# Replacements in a nanobody modelled against RNA polymerase subunit omega

The starting design was a 126-residue nanobody that lay with its CDR3 along an exposed strand of the target, the omega subunit of DNA-directed RNA polymerase from *Desulforapulum autotrophicum*. All structures and outcomes here were computed, and none was checked by experiment.

Target: MARVTIEDCLKNVPSRFALVHMAALRVRQLREGADLLIKPSKNEDAVIALREIAANRIVLKNKSDKKG

Starting nanobody: EVQLVESGGGLVQPGGSLRLSCAASGRPISDYDMAWFRQAPGQEREFVAGIYAGSDNTLYADSVRGRFTNSRDNSKNTLYLQMNSLRAEDTAVYYCAARPPPPGLFVLSVRGYNYWGQGTLVTVSS

Here is the predicted structure of the unmutated complex.
Amino acid sequence: MARVTIEDCLKNVPSRFALVHMAALRVRQLREGADLLIKPSKNEDAVIALREIAANRIVLKNKSDKKG
Amino acid sequence: EVQLVESGGGLVQPGGSLRLSCAASGRPISDYDMAWFRQAPGQEREFVAGIYAGSDNTLYADSVRGRFTNSRDNSKNTLYLQMNSLRAEDTAVYYCAARPPPPGLFVLSVRGYNYWGQGTLVTVSS
């Protein structure tokens, strides 16, 4: 499996700030025992979170996503 | 703990409309992040639309944005997907799914959903 980069993640998120925020939230969830959204691997939680973001498996919730 | 049953699928011509329902029992749907997924023949199941637990905030896959409307009626414990301007590529089995809401994040992956309905077939053909 190829390594995930920050640039890979930024294809799916609007900014570096959003990426850091998403990754932090997801790492906390993984540490609390959340199921993986990608195939299991022997990676640290931060790498798993970045891979999930790069694979477009999660997005930030926002208060006003009204486009439909 | 929550049970989901989809209905409303059928045969429709291109440009037509359908409304899918996902009736839930066991727990209030307002407690869950909920999503519609669909699976076309020979394809993997893909995200279509979502709605957040505890609110009316929704999100859509780009392929359906502007044509589909996801909504919830908590008094009937039912999720709806209004599908307008249907195209041949919308043909699929549509599934309703639910999961406990993670703070701050909405899940787009099939892997992340715990509760699923049986599916309802939508065919768009002339």

Numbering is sequential along each chain and follows no antibody scheme. Binder Gly104, Phe106 and Leu108 made backbone hydrogen bonds with target Lys61, Val59 and Arg57, respectively. Binder Leu105 reached a neighboring helix, while Val107, Ser109 and Arg111 met the loop around target Leu37. From CDR1, Asp33 formed a salt bridge with target Lys61.

## V107I

Binder Val107 rested against target Leu37. The replacement was predicted to improve binding, and this mutant became the incumbent, the design on which further replacements were made. Isoleucine kept the same partner, perhaps fitting it more snugly, although binder Asn57 lost a hydrogen bond and Arg111 left target Lys39.

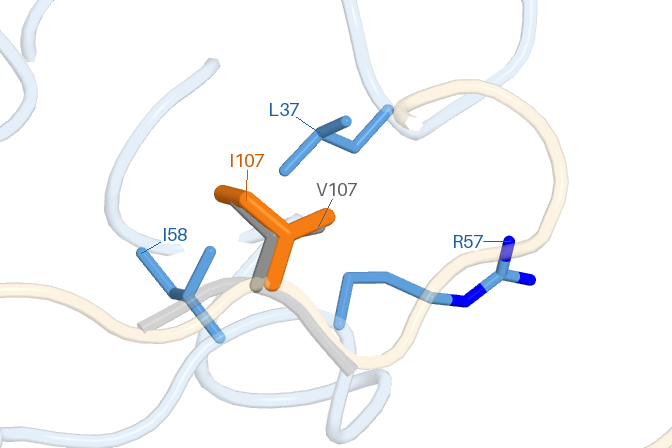
V107I near target Leu37, Arg57 and Ile58, with the old side chain gray, the new one orange and target residues blue. Throughout, dashed lines are the polar contacts of just the one model drawn; the description keeps to bonds found in a majority of the models.

## S109R

Binder Ser109 sat against target Leu37 and Arg57. The calculation strongly disfavored arginine and gave no reliable pose. A long cation beside target Arg57 probably brought both crowding and repulsion.

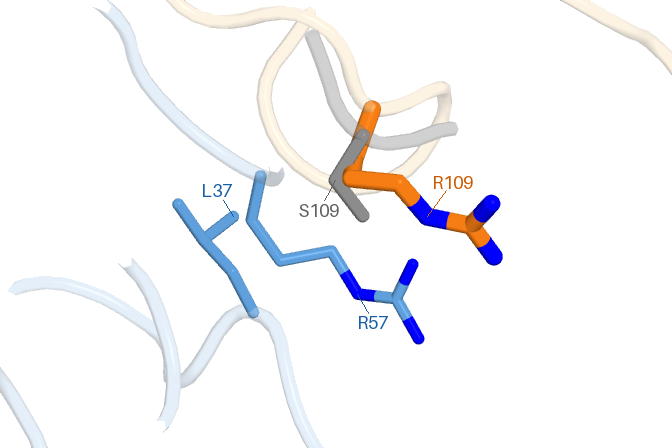
S109R beside target Leu37 and Arg57.

## G54A+G112K

Binder Gly54 in CDR2 had no consistent partner, and Gly112 in CDR3 only grazed target Leu37. Together the replacements were predicted to be very damaging. The complex could not be placed with confidence, and the glycines' sparse contacts did not explain why.

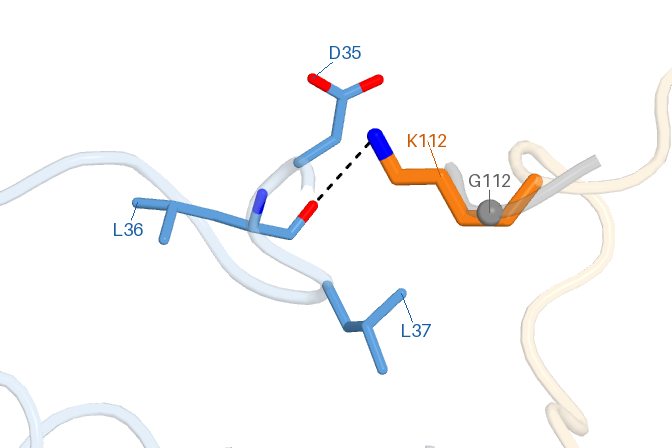
G112K near target Asp35, Leu36 and Leu37.

## D33G

Binder Asp33 paired with target Lys61. Glycine here was expected to hurt badly. No dependable pose emerged, plausibly because the lysine had lost its countercharge.

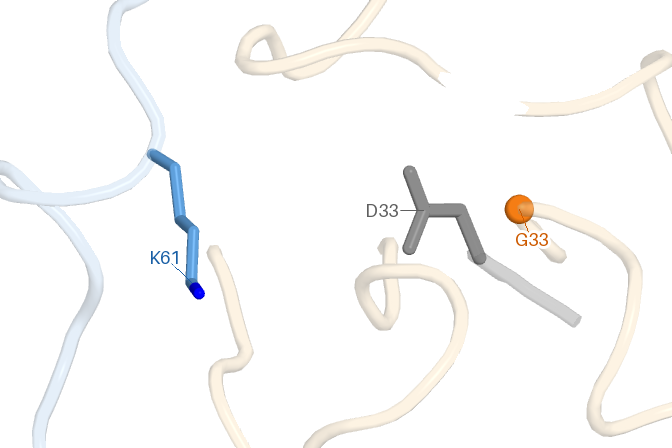
D33G with target Lys61.

## G104V

Binder Gly104 bonded to target Lys61, backbone to backbone. Valine was predicted to impair binding. It kept that bond and added contact with target Leu25, so the cost may have been strain where the loop suited glycine.

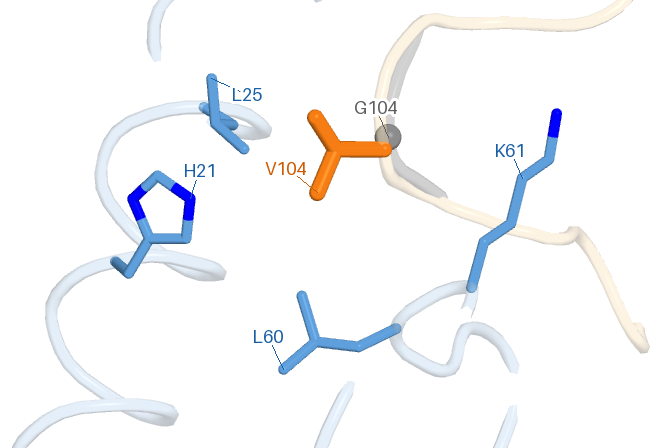
G104V among target His21, Leu25, Leu60 and Lys61.

## P102Q+F106A

The backbone of binder Pro102 bonded to target Lys61, and Phe106 lay against that lysine while pairing with target Val59. This mutant was strongly disfavored by the calculation. It had no trustworthy pose. Losing the aromatic ring was a plausible cause, though the pair did not separate the two effects.

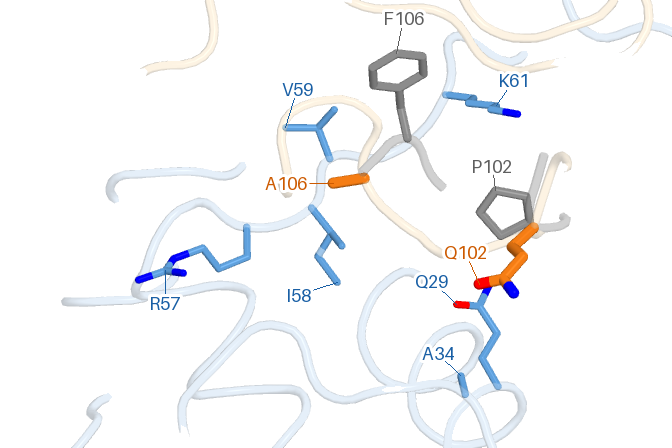
P102Q+F106A overlaid on the incumbent's pose, near target Gln29, Val59 and Lys61.

## G104L

Binder Gly104, the backbone partner of target Lys61, was now changed to leucine. The replacement was predicted to be harmful. The bond survived, leucine reached target His21 and Leu25, and binder Ile107 gained target Ile58. As with valine, extra contact apparently could not make up for glycine's compactness or backbone freedom.

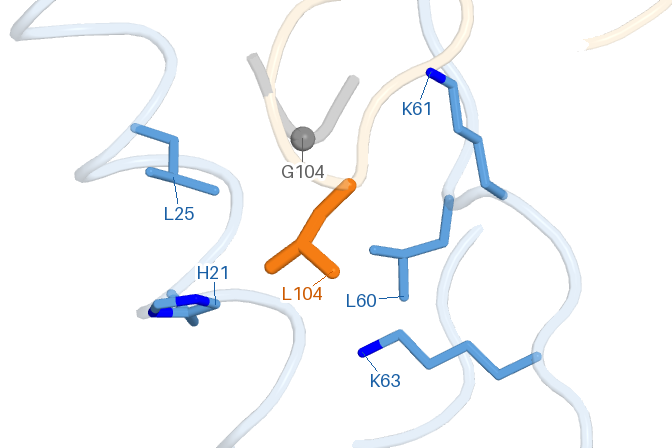
G104L near target His21, Leu25 and Lys61.

## D33E

This replacement lengthened binder Asp33, the salt-bridge partner of target Lys61, by one methylene. It was predicted to impair binding severely. Glutamate still made the bridge, so the contacts did not explain the loss. Exact reach may have mattered as well as charge.

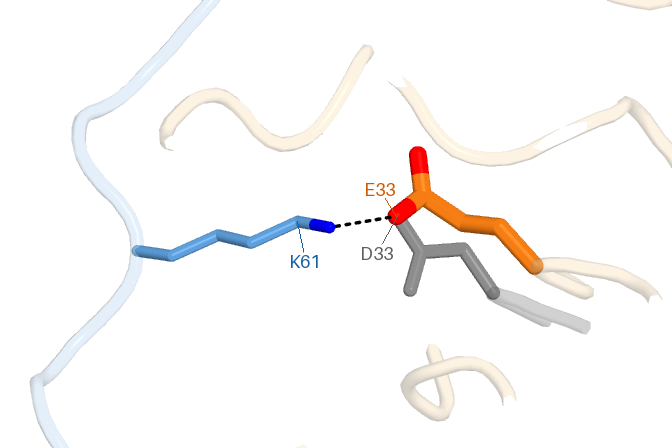
D33E with target Lys61.

## F106S

Binder Phe106 touched target Lys61 and bonded to the backbone of target Val59. Serine was expected to hurt greatly. No convincing pose remained. Serine can make the same backbone bonds, which suggested that the ring itself supported the interface.

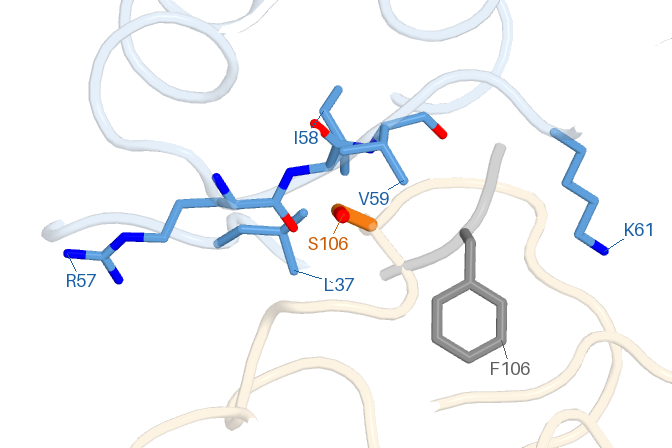
F106S overlaid on the incumbent's pose, near target Ile58, Val59 and Lys61.

## N57S+L108Y

Binder Asn57 had no stable contact in the incumbent, while Leu108 lay across target Asn56, Arg57 and Val59. The calculation heavily disfavored the pair. Serine brushed target Asp65, and tyrosine kept leucine's contacts and backbone bond while adding target Ile58. Nothing in these contacts accounted for the drop or singled out either replacement.

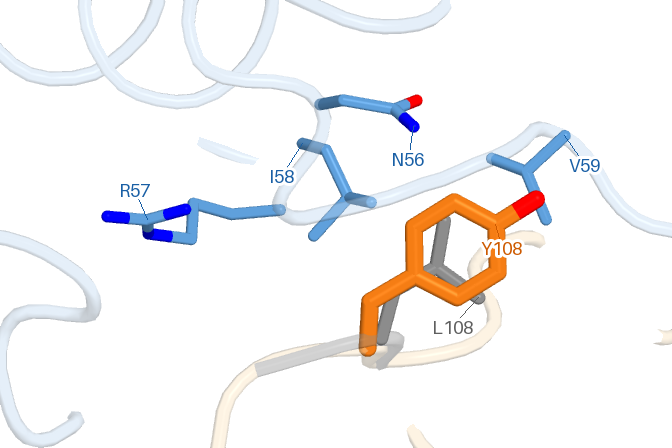
L108Y along target Asn56, Arg57, Ile58 and Val59.

## P102N+L105F

Binder Pro102 made a backbone bond to target Lys61, and Leu105 nestled among target Met22, Leu25, Arg26 and Leu60. The combination was predicted to be advantageous and joined V107I in the incumbent.

Asparagine kept the backbone bond and added a hydrogen bond to target Gln29. Phenylalanine retained leucine's partners and also reached target Gln29 and Ile58, probably filling the space between helix and strand more fully. Either replacement, or both, could have supplied the gain.

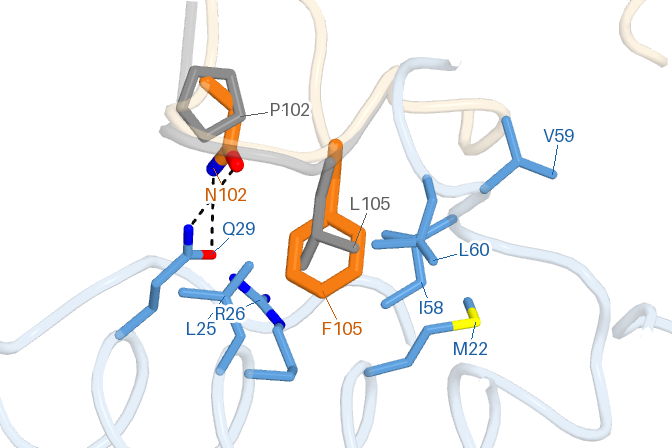
P102N+L105F near target Met22, Leu25, Arg26, Gln29, Ile58 and Leu60.

## F105D

Binder Phe105 occupied the largely nonpolar patch between the target's helix and strand. Aspartate was predicted to be highly damaging. The mutant had no reliable pose, probably because a short carboxylate covered little of the patch and was costly to bury, even near target Arg26.

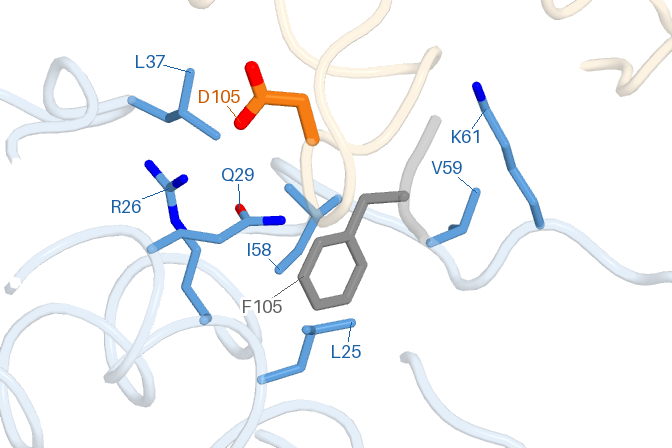
F105D overlaid on the incumbent's pose, near target Leu25, Arg26, Gln29 and Ile58.

## N102T+G104Y

Binder Asn102 bonded to target Gln29, and both it and Gly104 held target Lys61 through their backbones. This mutant was disfavored by the calculation. Both backbone bonds persisted and tyrosine met target Leu25, but the Gln29 bond disappeared. That loss may have contributed, as may a bulky side chain at binder position 104.

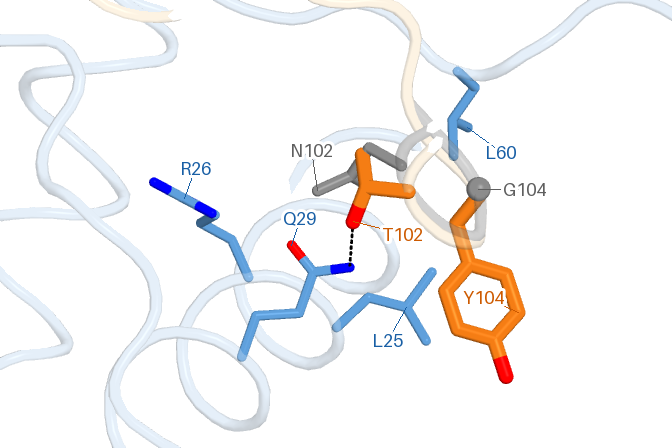
N102T+G104Y near target Leu25, Arg26, Gln29 and Leu60.

## S109V+G112E

Binder Ser109 bonded to the backbone of target Leu37 and touched target Arg57, while Gly112 skimmed the same leucine. The pair was expected to hurt. Valine kept the packing without the hydrogen bond, and binder Arg111 lost target Leu37 and Ile38. Glutamate touched target Leu37 but came close to target Asp35, where repulsion was a possible cost.

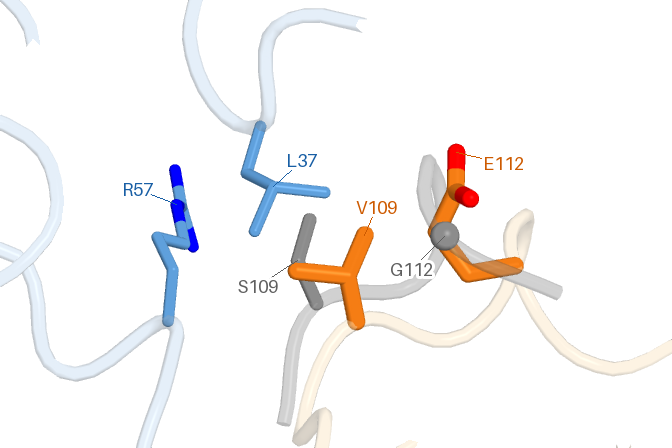
S109V+G112E beside target Leu37 and Arg57.

## Y52L+F105M

In CDR2, binder Tyr52 leaned on target Lys61 and bonded to the backbone of target Asn62, while binder Phe105 spanned helix and strand. Replacing both was predicted to be harmful. Leucine kept only the lysine contact, and methionine gained target Val59 but lost Met22 and Gln29. The missing bond or the reduced helix coverage could have been responsible.

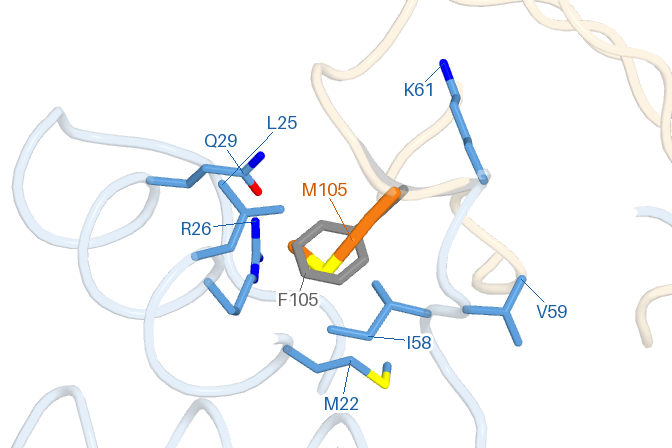
F105M among target Met22, Leu25, Arg26, Gln29 and Val59.

## N102Y+S109G

Binder Asn102 and Ser109 made hydrogen bonds to target Gln29 and Leu37, respectively. The calculation strongly disfavored this mutant. Both bonds vanished, with tyrosine lying against target Gln29 and Ala34 and glycine scarcely reaching target Arg57. Lost polar contact and a looser loop were both possible causes.

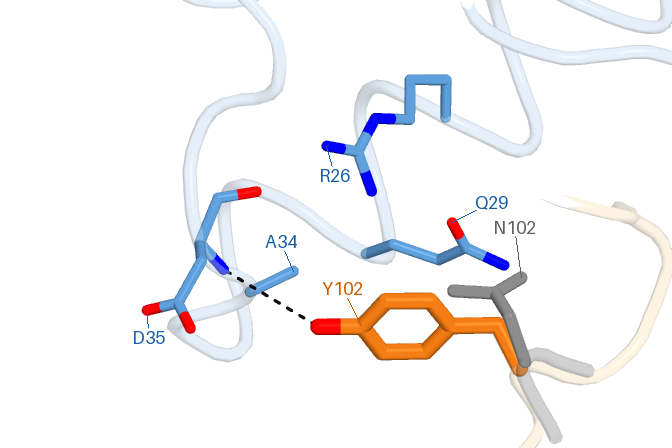
N102Y near target Arg26, Gln29, Ala34 and Asp35.

## S109N

Binder Ser109 touched target Leu37 and Arg57 and bonded to the former's backbone. Asparagine was predicted to be tolerated, with essentially no change, and the incumbent stayed. Only the Arg57 contact remained, suggesting that serine's hydrogen bond was dispensable.

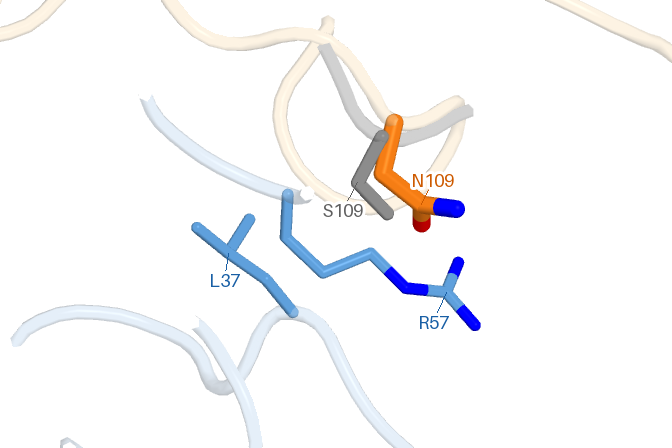
S109N beside target Leu37 and Arg57.

## D33E+F105W

Binder Asp33 bridged to target Lys61, and Phe105 covered the patch around target Leu25. The pair was predicted to impair binding drastically, and no credible pose was found. D33E alone had been very damaging in an earlier prediction, so tryptophan could not be judged separately.

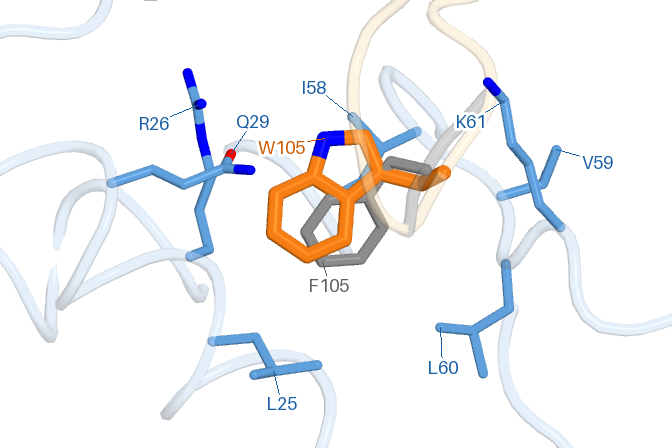
F105W among target Leu25, Arg26, Gln29, Ile58 and Leu60.

## Y52D+S109N

Binder Tyr52 contacted target Lys61 and Asn62, and Ser109 contacted target Leu37 and Arg57. This mutant was predicted to be helpful and became the incumbent.

Aspartate gave up the Asn62 bond but formed a salt bridge with target Lys61, while asparagine again touched target Arg57. Elsewhere, binder Leu59 gained target Val59, and binder Pro103 lost a backbone bond to target Gln29. Because S109N alone had been neutral, the added charge pairing was the likeliest source of the gain.

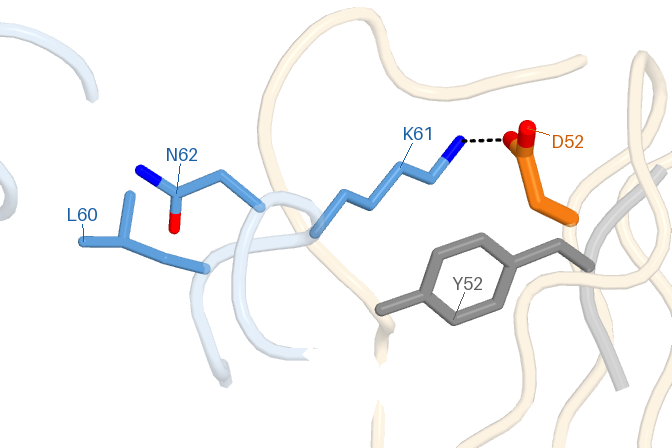
Y52D near target Leu60, Lys61 and Asn62.

## The resulting design and the target's preferences

The best design carried Y52D+P102N+L105F+V107I+S109N, and the calculation favored it over the start by a large margin.

Final nanobody: EVQLVESGGGLVQPGGSLRLSCAASGRPISDYDMAWFRQAPGQEREFVAGIDAGSDNTLYADSVRGRFTNSRDNSKNTLYLQMNSLRAEDTAVYYCAARPPNPGFFILNVRGYNYWGQGTLVTVSS

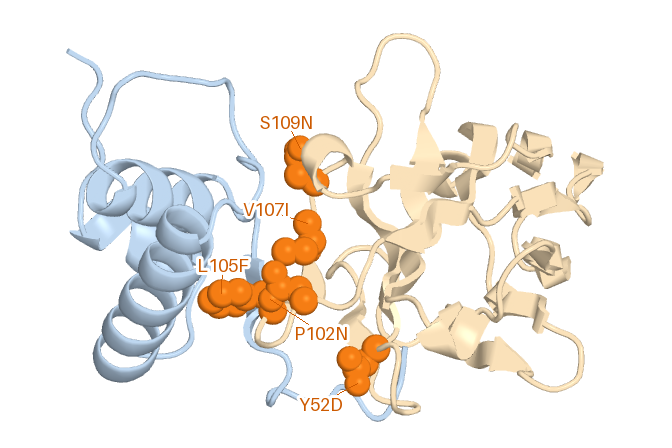
The whole final complex, with the target pale blue, the binder pale orange and side chains that differ from the start as orange spheres.

The predictions favored a CDR3 paired with the target strand through the backbones of binder positions 104, 106 and 108, with glycine, phenylalanine and leucine retained there. Around target Lys61, they favored short acidic side chains at binder positions 33 and 52, along with the ring of Phe106.

Toward the target helix, the preferred binder combination was an aromatic Phe105 with a hydrogen-bonding Asn102, although their separate shares remained unknown. Against target Leu37, isoleucine was preferred to valine at binder position 107, and a small polar serine or asparagine suited position 109.

On the binder, the predictions argued against removing or lengthening the acid at 33, adding bulk at 104, burying an acid at 105, stripping the ring from 106 and putting arginine at 109. Charged residues at 112 and tyrosine at 108 appeared only in disfavored pairs, so the case against them was less certain. Added contacts alone were a poor guide, since several mutants reached more of the target and were still predicted to bind less well.